A binder for this site on a DUF1033 family protein from Bacilli faces a mixed surface, where exposed aromatic rings sit among acidic side chains and loop backbone. It has to cover the greasy parts without stranding the polar ones. Every structure and outcome here is computed, and none is measured.

Target: MYEVIYMKADFEPWWMFEGWEEEVLSRQTFFDECHAMNFLEETLSNLRVKYKNESVKKNCFFAFWSENEKLSCEACSDDLQIYHGIILLFEGRPYSKWK

Starting nanobody: QVQLQESGGGSVQAGGSLRLSCVASGSTSGILLIDWYRQAPGKQRELVAGIAYNGITDYGDFVKGRFTISRDNAKNTVYLQMDSLKPEDTAVYYCAARKRIARFMSKRYWGHGTQVTVSS

This is the structural model for those sequences.
């Protein structure tokens, strides 16, 4: 079972910090890898139109952001960068093509 | 407050190895990630490697394969094993910690840095 996760957090999705599941905004599930990949590619294409900054890790974690989308935090050392994260999961774990 | 103390820097010839240590002390509960950055004179600070509390690691593209980040089982100390060192690796290496204060609220703490010098 494949899942395409969309999340919004003050950290990049590849860290998967404890409690990251609470930051998930949507989840799409697929039995078929081709359908999952097609949905992923469409999702990424749409985000690339909206955000000029992108970083990719392990071909299954994607982070998108705009420099002006930040949260003020007086207790922090600086404003917090907000990331729009996409995660591709297989069987509840980060997808790996080369298992 | 979180305090970070780096050690293990020094001078080495090209091809040599060094092991950097970062000891975290103070209010260390809630630390999500400890990572290493480096900064050479006239250059921007850049990520070298990071290790999250859950064991997930990441590396800067330029150091993949030569450096290994690890953590002591006591989880107060993070190590950076640097092998096959090149003169281009000469920089001040900084330890940093990211601590979760609350949802959508994290704080980054920095160490004082340790000098690494690689001579040809």
């Amino acid at each position: 079972m494949y899942e395409v996760i969309y999340m919004k957090a003050d950290f990049e999705p590849w860290w998967m910090f404890e409690g990251w599941e609470e930051e998930v905004l949507s989840r799409q599930t697929f039995f078929d890898e081709c359908h999952a990949m097609n949905f992923l590619e469409e999702t990424l294409s749409n985000l690339r139109v909206k955000y000029k900054n992108e970083s990719v890790k392990k071909n299954c974690f994607f982070a998108f952001w705009s420099e002006n989308e930040k949260l003020s935090c007086e207790a922090c050392s600086d404003d917090l960068q907000i990331y729009h994260g996409i995660i591709l999961l297989f069987e509840g774990r980060p997808y790996s093509k080369w298992k | 407050q979180v305090q970070l103390q780096e050690s293990g820097g020094g001078s080495v010839q090209a091809g040599g190895s060094l092991r950097l240590s970062c000891v975290a002390s103070g209010s260390t509960s809630g630390i999500l990630l400890i990572d290493w950055y480096r900064q050479a004179p006239g250059k921007q600070r850049e990520l070298v490697a990071g290790i999250a509390y859950n064991g997930i690691t990441d590396y800067g593209d330029f150091v993949k394969g030569r450096f290994t980040i690890s953590r002591d089982n006591a989880k107060n100390t993070v190590y950076l094993q640097m092998d096959s060192l090149k003169p281009e690796d000469t920089a001040v290496y900084y330890c940093a910690a990211r601590k979760r204060i609350a949802r959508f609220m994290s704080k980054r703490y920095w160490g004082h840095g340790t000098q690494v010098t690689v001579s040809s």

Residues are numbered sequentially along each chain, not by an antibody scheme. Each round alters the template, meaning the best design so far, and is compared with it.

Q: What happens with leucine in place of Met105, in the binder's CDR3?

A: The variant scores below the template. Methionine rests against the target's Cys73, and with leucine no reliable pose emerges. A branched side chain may fit this spot less easily.

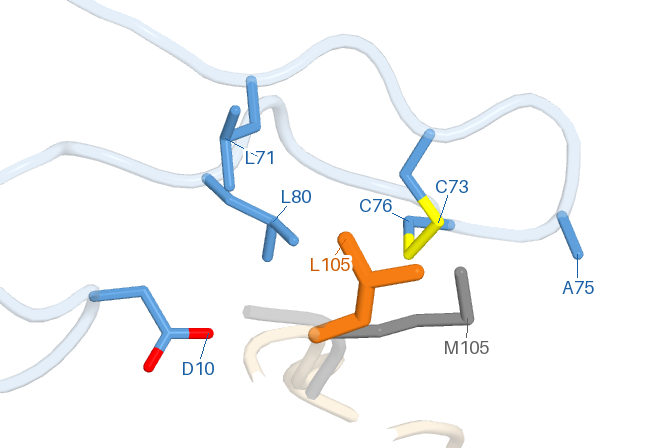
Leucine at 105 near target Cys73, with the old side chain gray, the new one orange and target residues blue. Only one of the repeated predictions is pictured each time, with dashes for its possible hydrogen bonds; only those that persist from model to model count as bonds in the text.

Q: What about threonine in place of Ser106, also in CDR3?

A: The modelled interaction gets much stronger, and this becomes the template. Serine only grazes the target's Asp10, Cys76 and Leu80, whereas threonine hydrogen-bonds to Asp10 through both backbone and side chain. Its branching may hold the hydroxyl in position.

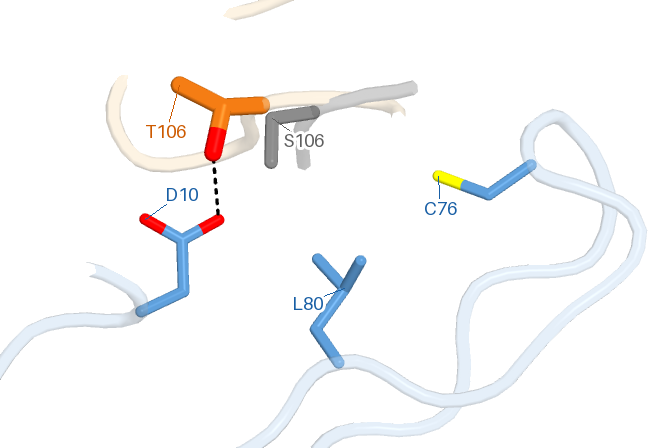
Threonine at 106 with target Asp10, Cys76 and Leu80.

Q: How does the binder take tyrosine in place of Leu33 (CDR1) with valine in place of Ile51 (CDR2)?

A: The pair is predicted to be very damaging, and no dependable pose remains. Leu33 lies against the target's Trp15 and Phe17, while Ile51 has no steady contact. Crowding by tyrosine is plausible, but neither swap is tested alone.

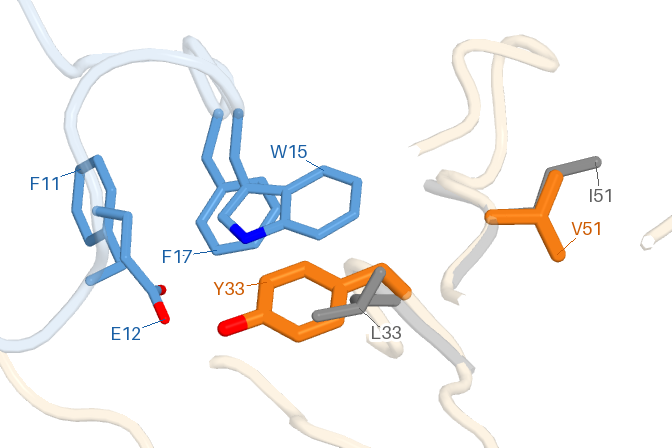
Tyrosine at 33 and valine at 51, overlaid on the earlier pose, with target Trp15 and Phe17.

Q: And tryptophan in place of Thr106?

A: It scores far below the template. Tryptophan hydrogen-bonds to the target's Asp10 and reaches Leu80, but the binder's backbone bond to Asp10 goes, as does Arg100's bond to target Glu18. The bulky ring probably displaces the loop.

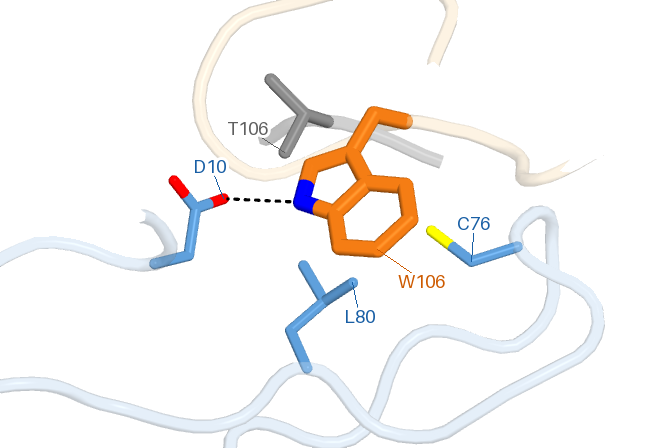
Tryptophan at 106 with target Asp10, Cys76 and Leu80.

Q: What does aspartate in place of Thr106 do?

A: The modelled interaction gets much weaker. The hydrogen bonds from 106 to the target's Asp10 give way to two negative charges side by side, which likely repel. The binder's Arg98 also switches from target Glu12 to Asp10.

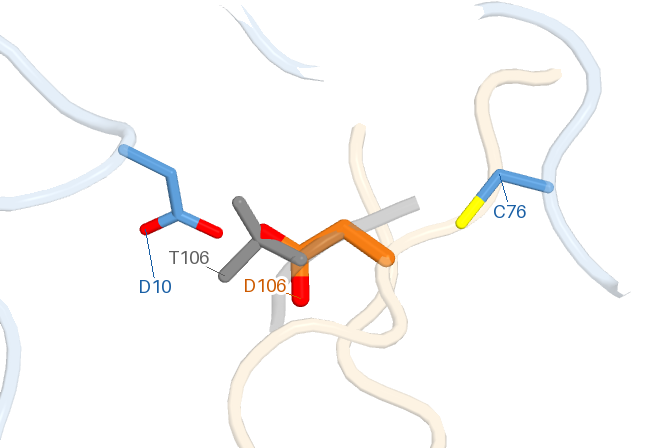
Aspartate at 106 with target Asp10 and Cys76.

Q: What follows from alanine in place of Arg100, in CDR3?

A: This swap is predicted to be highly damaging. Arginine hydrogen-bonds to the backbone of the target's Glu18, while alanine makes no lasting contact. Reach and positive charge both seem useful beside this acidic loop.

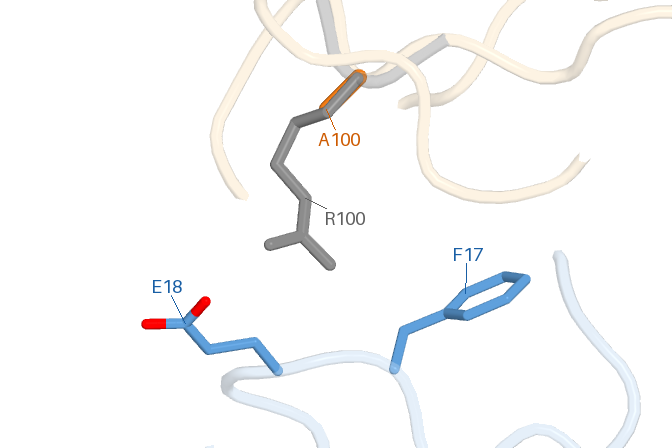
Alanine at 100 with target Phe17 and Glu18.

Q: How does methionine in place of Phe104, in CDR3, fare?

A: It scores above the template and replaces it. Phenylalanine lies against the target's Glu22 and Glu23, and methionine against Ala9 and Glu23. The binder's Arg103 gains a bond to the Glu22 backbone and a salt bridge with Glu23, so the flexible chain may let its neighbor settle.

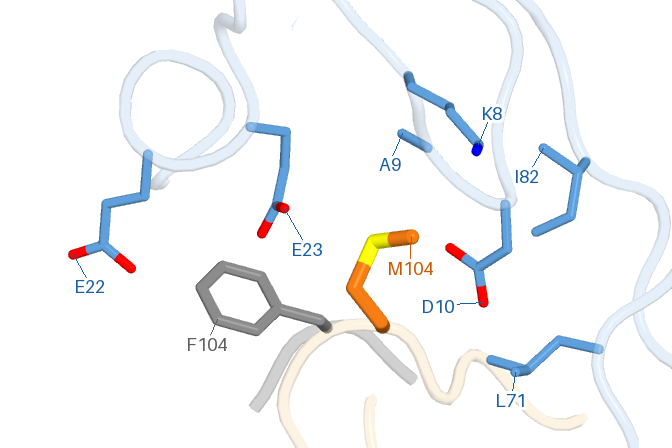
Methionine at 104 with target Ala9, Glu22 and Glu23.

Q: What comes of tryptophan in place of Arg98, in CDR3?

A: The modelled interaction weakens sharply. Tryptophan touches the target's Phe17 but gives up the salt bridge with Glu12, and the binder's Arg100 loses its bond to target Glu18. Ring packing appears a poor trade for the charge pair.

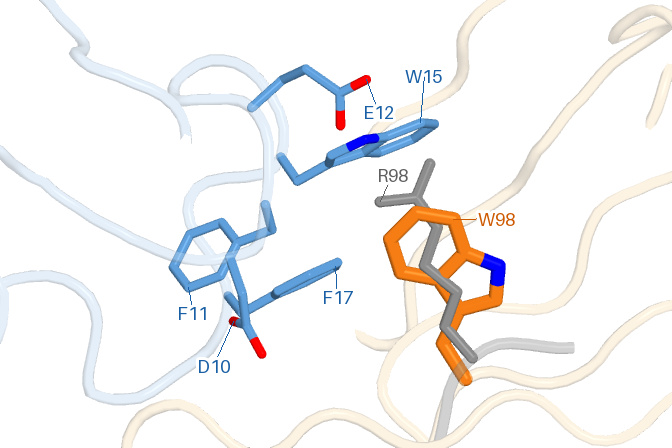
Tryptophan at 98 with target Glu12 and Phe17.

Q: What about phenylalanine in place of Leu32 (CDR1) with alanine in place of Met104?

A: Together they score far below the template. Leu32 covers the target's Phe17 and Met104 meets Ala9 and Glu23, but the variant has no trustworthy pose. Added bulk at one site or lost bulk at the other could be responsible.

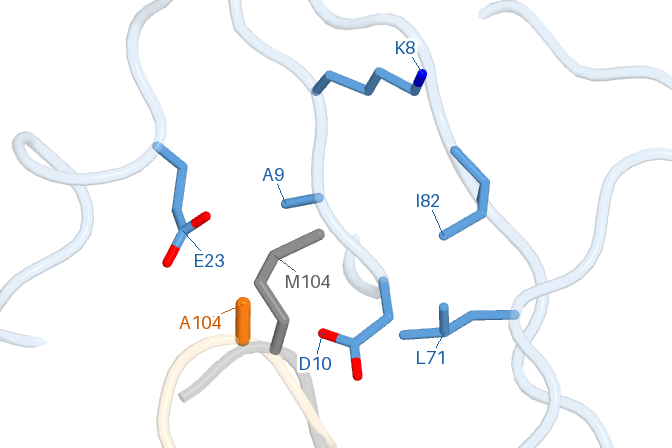
Alanine at 104 with target Lys8, Ala9 and Glu23.

Q: And leucine in place of Ile31 with glutamate in place of Leu32, both in CDR1?

A: The pair is predicted to be advantageous, and both swaps enter the template. Position 31 has no steady contact before or after. Glu32 still lies against the target's Phe17 and adds a bond to the Glu18 backbone, despite Glu18's like charge. The binder's Arg100 also gains a salt bridge with target Glu23. These bonds may outweigh the repulsion, though neither swap can be credited alone.

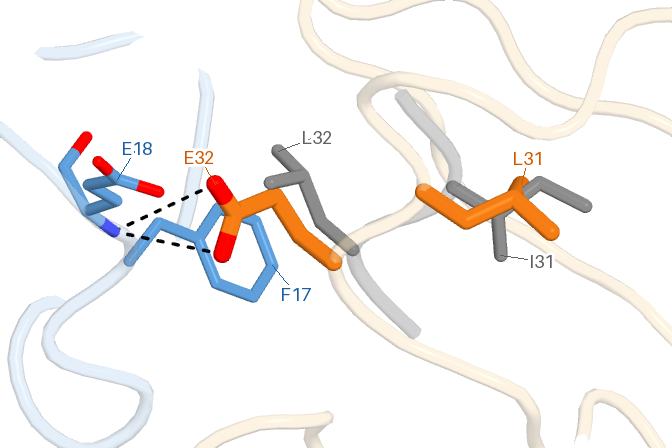
Leucine at 31 and glutamate at 32 with target Phe17 and Glu18.

Q: How about tryptophan in place of Arg98 with isoleucine in place of Arg103, both in CDR3?

A: The variant falls far below the template. Trp98 only brushes the target's Asp10, and Ile103 touches Glu22 and Glu23 without polar bonds. The salt bridges to Glu12 and Glu23 from these positions vanish, a likely cost on an acidic surface.

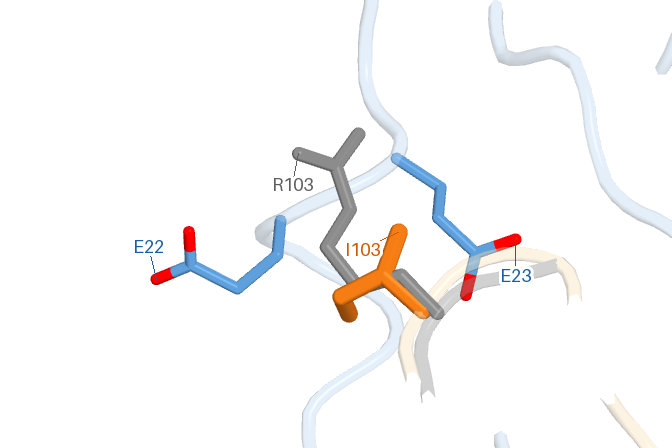
Isoleucine at 103 with target Glu22 and Glu23.

Q: What does asparagine in place of Arg103 do?

A: The modelled interaction gets weaker. Asparagine touches the target's Glu23 but forms neither arginine's salt bridge there nor its bond to the Glu22 backbone. Polarity without length and charge seems insufficient.

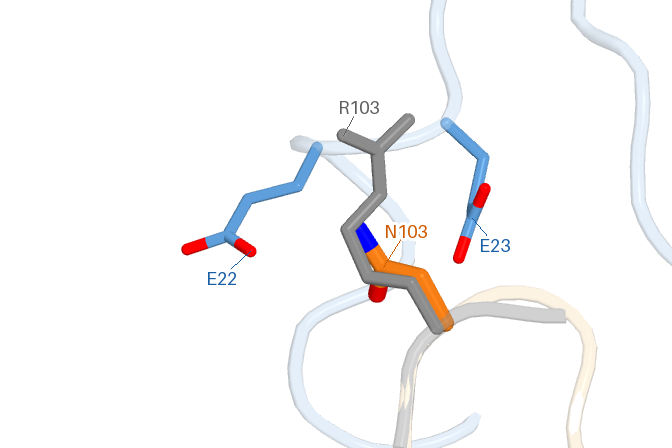
Asparagine at 103 with target Glu22 and Glu23.

Q: What happens with glutamine in place of Asn54 (CDR2) and isoleucine in place of Arg103?

A: The combination scores below the template. Asn54 bonds to the backbone of the target's Trp15 and Met16, and glutamine keeps only Met16. Isoleucine again lacks arginine's polar bonds to target Glu22 and Glu23. Either loss could contribute.

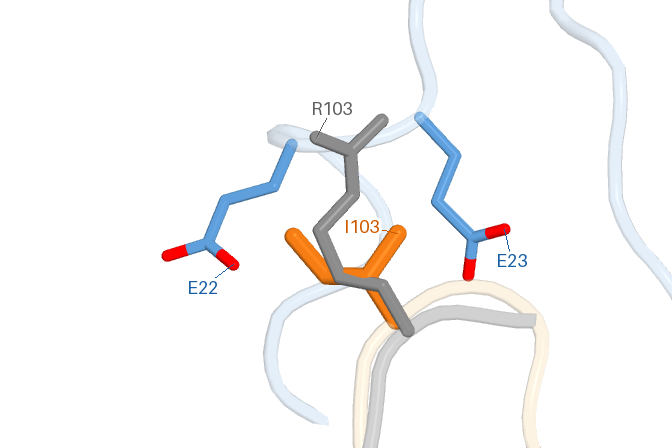
Isoleucine at 103 beside target Glu22 and Glu23.

Q: And valine in place of Leu33 with tryptophan in place of Arg98?

A: A large drop in the modelled interaction follows. Valine keeps leucine's contacts with the target's Trp15 and Phe17. Tryptophan meets Phe11 and Phe17 but forfeits the Glu12 salt bridge, and the binder's Asn54 loses its bonds to the target backbone. Since Trp98 alone is costly, valine's effect is unclear.

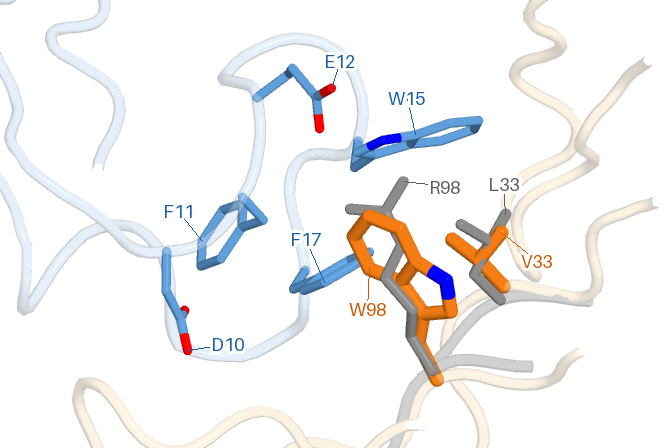
Tryptophan at 98 and valine at 33 with target Phe11, Trp15 and Phe17.

Q: What about glutamine in place of Asn54 with tryptophan in place of Arg98?

A: This pairing is predicted to be severely damaging. Glutamine here keeps the bonds to the target's Trp15 and Met16 backbone, while tryptophan hardly reaches Phe17 and cannot pair with Glu12. That points toward position 98.

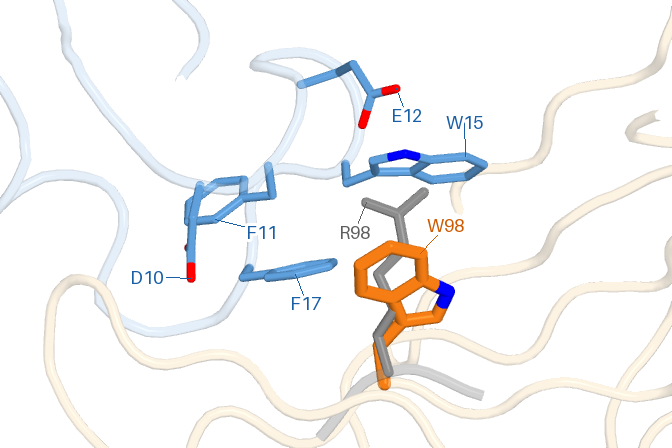
Tryptophan at 98 near target Glu12 and Phe17.

Q: How does tyrosine in place of Arg103 fare?

A: It scores far below the template. The ring rests on the target's Glu23, without the salt bridge or the bond to Glu22. Lost charge fits every replacement at 103, though the contacts do not explain why tyrosine costs more than asparagine.

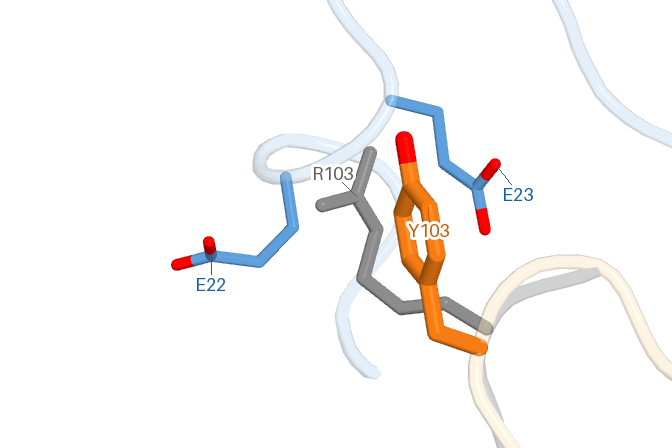
Tyrosine at 103 with target Glu22 and Glu23.

Q: What comes of glutamate in place of Asp35, in CDR1?

A: It is predicted to be tolerated, scoring about level, and the template stays. Aspartate has no steady contact and glutamate only skims the target's Trp15, so the position seems peripheral.

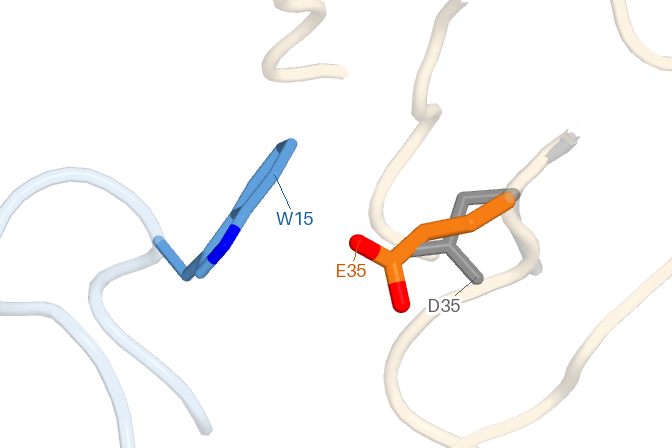
Glutamate at 35 with target Trp15.

Q: And methionine in place of Tyr59 (CDR2) with tyrosine in place of Met104?

A: The modelled interaction weakens. Either residue at 59 only grazes the target's Lys57. Tyr104 keeps methionine's contacts with target Lys8, Ala9 and Ile82, adding Leu71 and a bond to the Lys8 backbone. These gains do not explain the decline, and the two swaps cannot be separated.

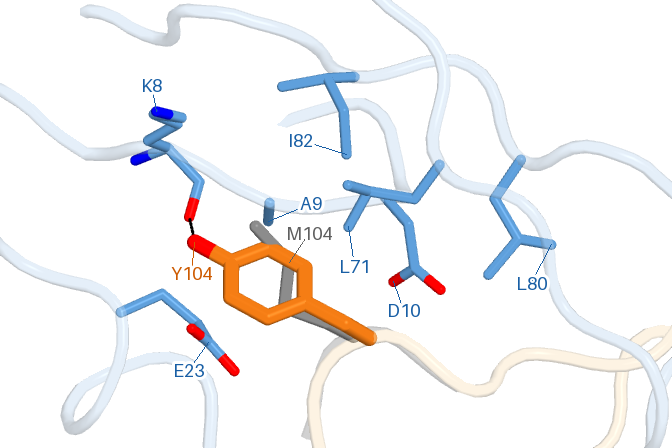
Tyrosine at 104 with target Lys8, Ala9, Leu71 and Ile82.

Q: What about lysine in place of Arg100 with aspartate in place of Lys107, both in CDR3?

A: The variant scores far below the template. Lys100 keeps the bond to the target's Glu18 backbone but loses Phe17 and the Glu23 salt bridge. Asp107 stays against target Cys76 and adds bonds to Ser77 and Asp78, while the binder's Arg98 lets go of Glu12. The lost salt bridges may outweigh the new bonds, but either swap could be the cause.

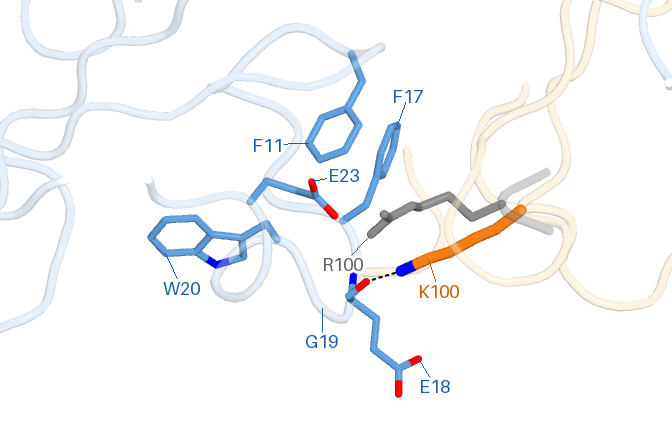
Lysine at 100 with target Phe17, Glu18 and Glu23.

The best design carries Leu31, Glu32, Met104 and Thr106, and scores far above the start, with a confidently predicted interface.

Final nanobody: QVQLQESGGGSVQAGGSLRLSCVASGSTSGLELIDWYRQAPGKQRELVAGIAYNGITDYGDFVKGRFTISRDNAKNTVYLQMDSLKPEDTAVYYCAARKRIARMMTKRYWGHGTQVTVSS

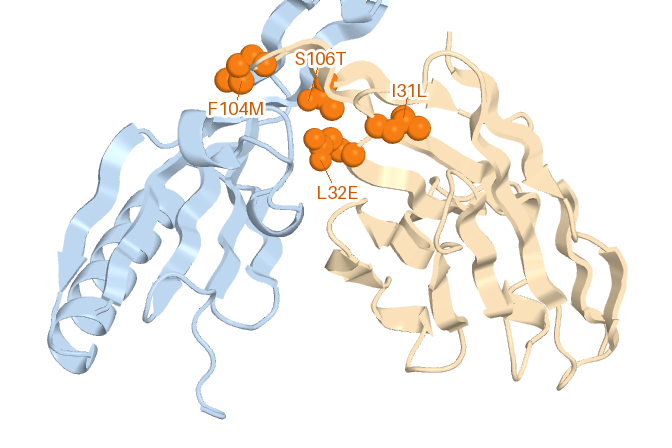
The final complex, with the target pale blue, the binder pale orange and changed side chains as orange spheres.

The predictions favor a binder whose CDR3 arginines meet the target's acidic stretch: Arg98 at Glu12, Arg100 at Glu18 and Glu23, and Arg103 at Glu22 and Glu23. They favor a small, branched hydroxyl side chain at 106 for target Asp10, and flexible methionines at 104 and 105 against the strands bearing Ala9, Ile82 and Cys73. Around the target's Trp15 and Phe17, the best design uses aliphatic Leu33 and Ile56, with Asn54 and Glu32 bonding to the target backbone, although their individual worth is untested. The predictions argue against bulk or negative charge at 106, leucine at 105, and trading any of those arginines for an uncharged residue, even a large ring that offers new packing.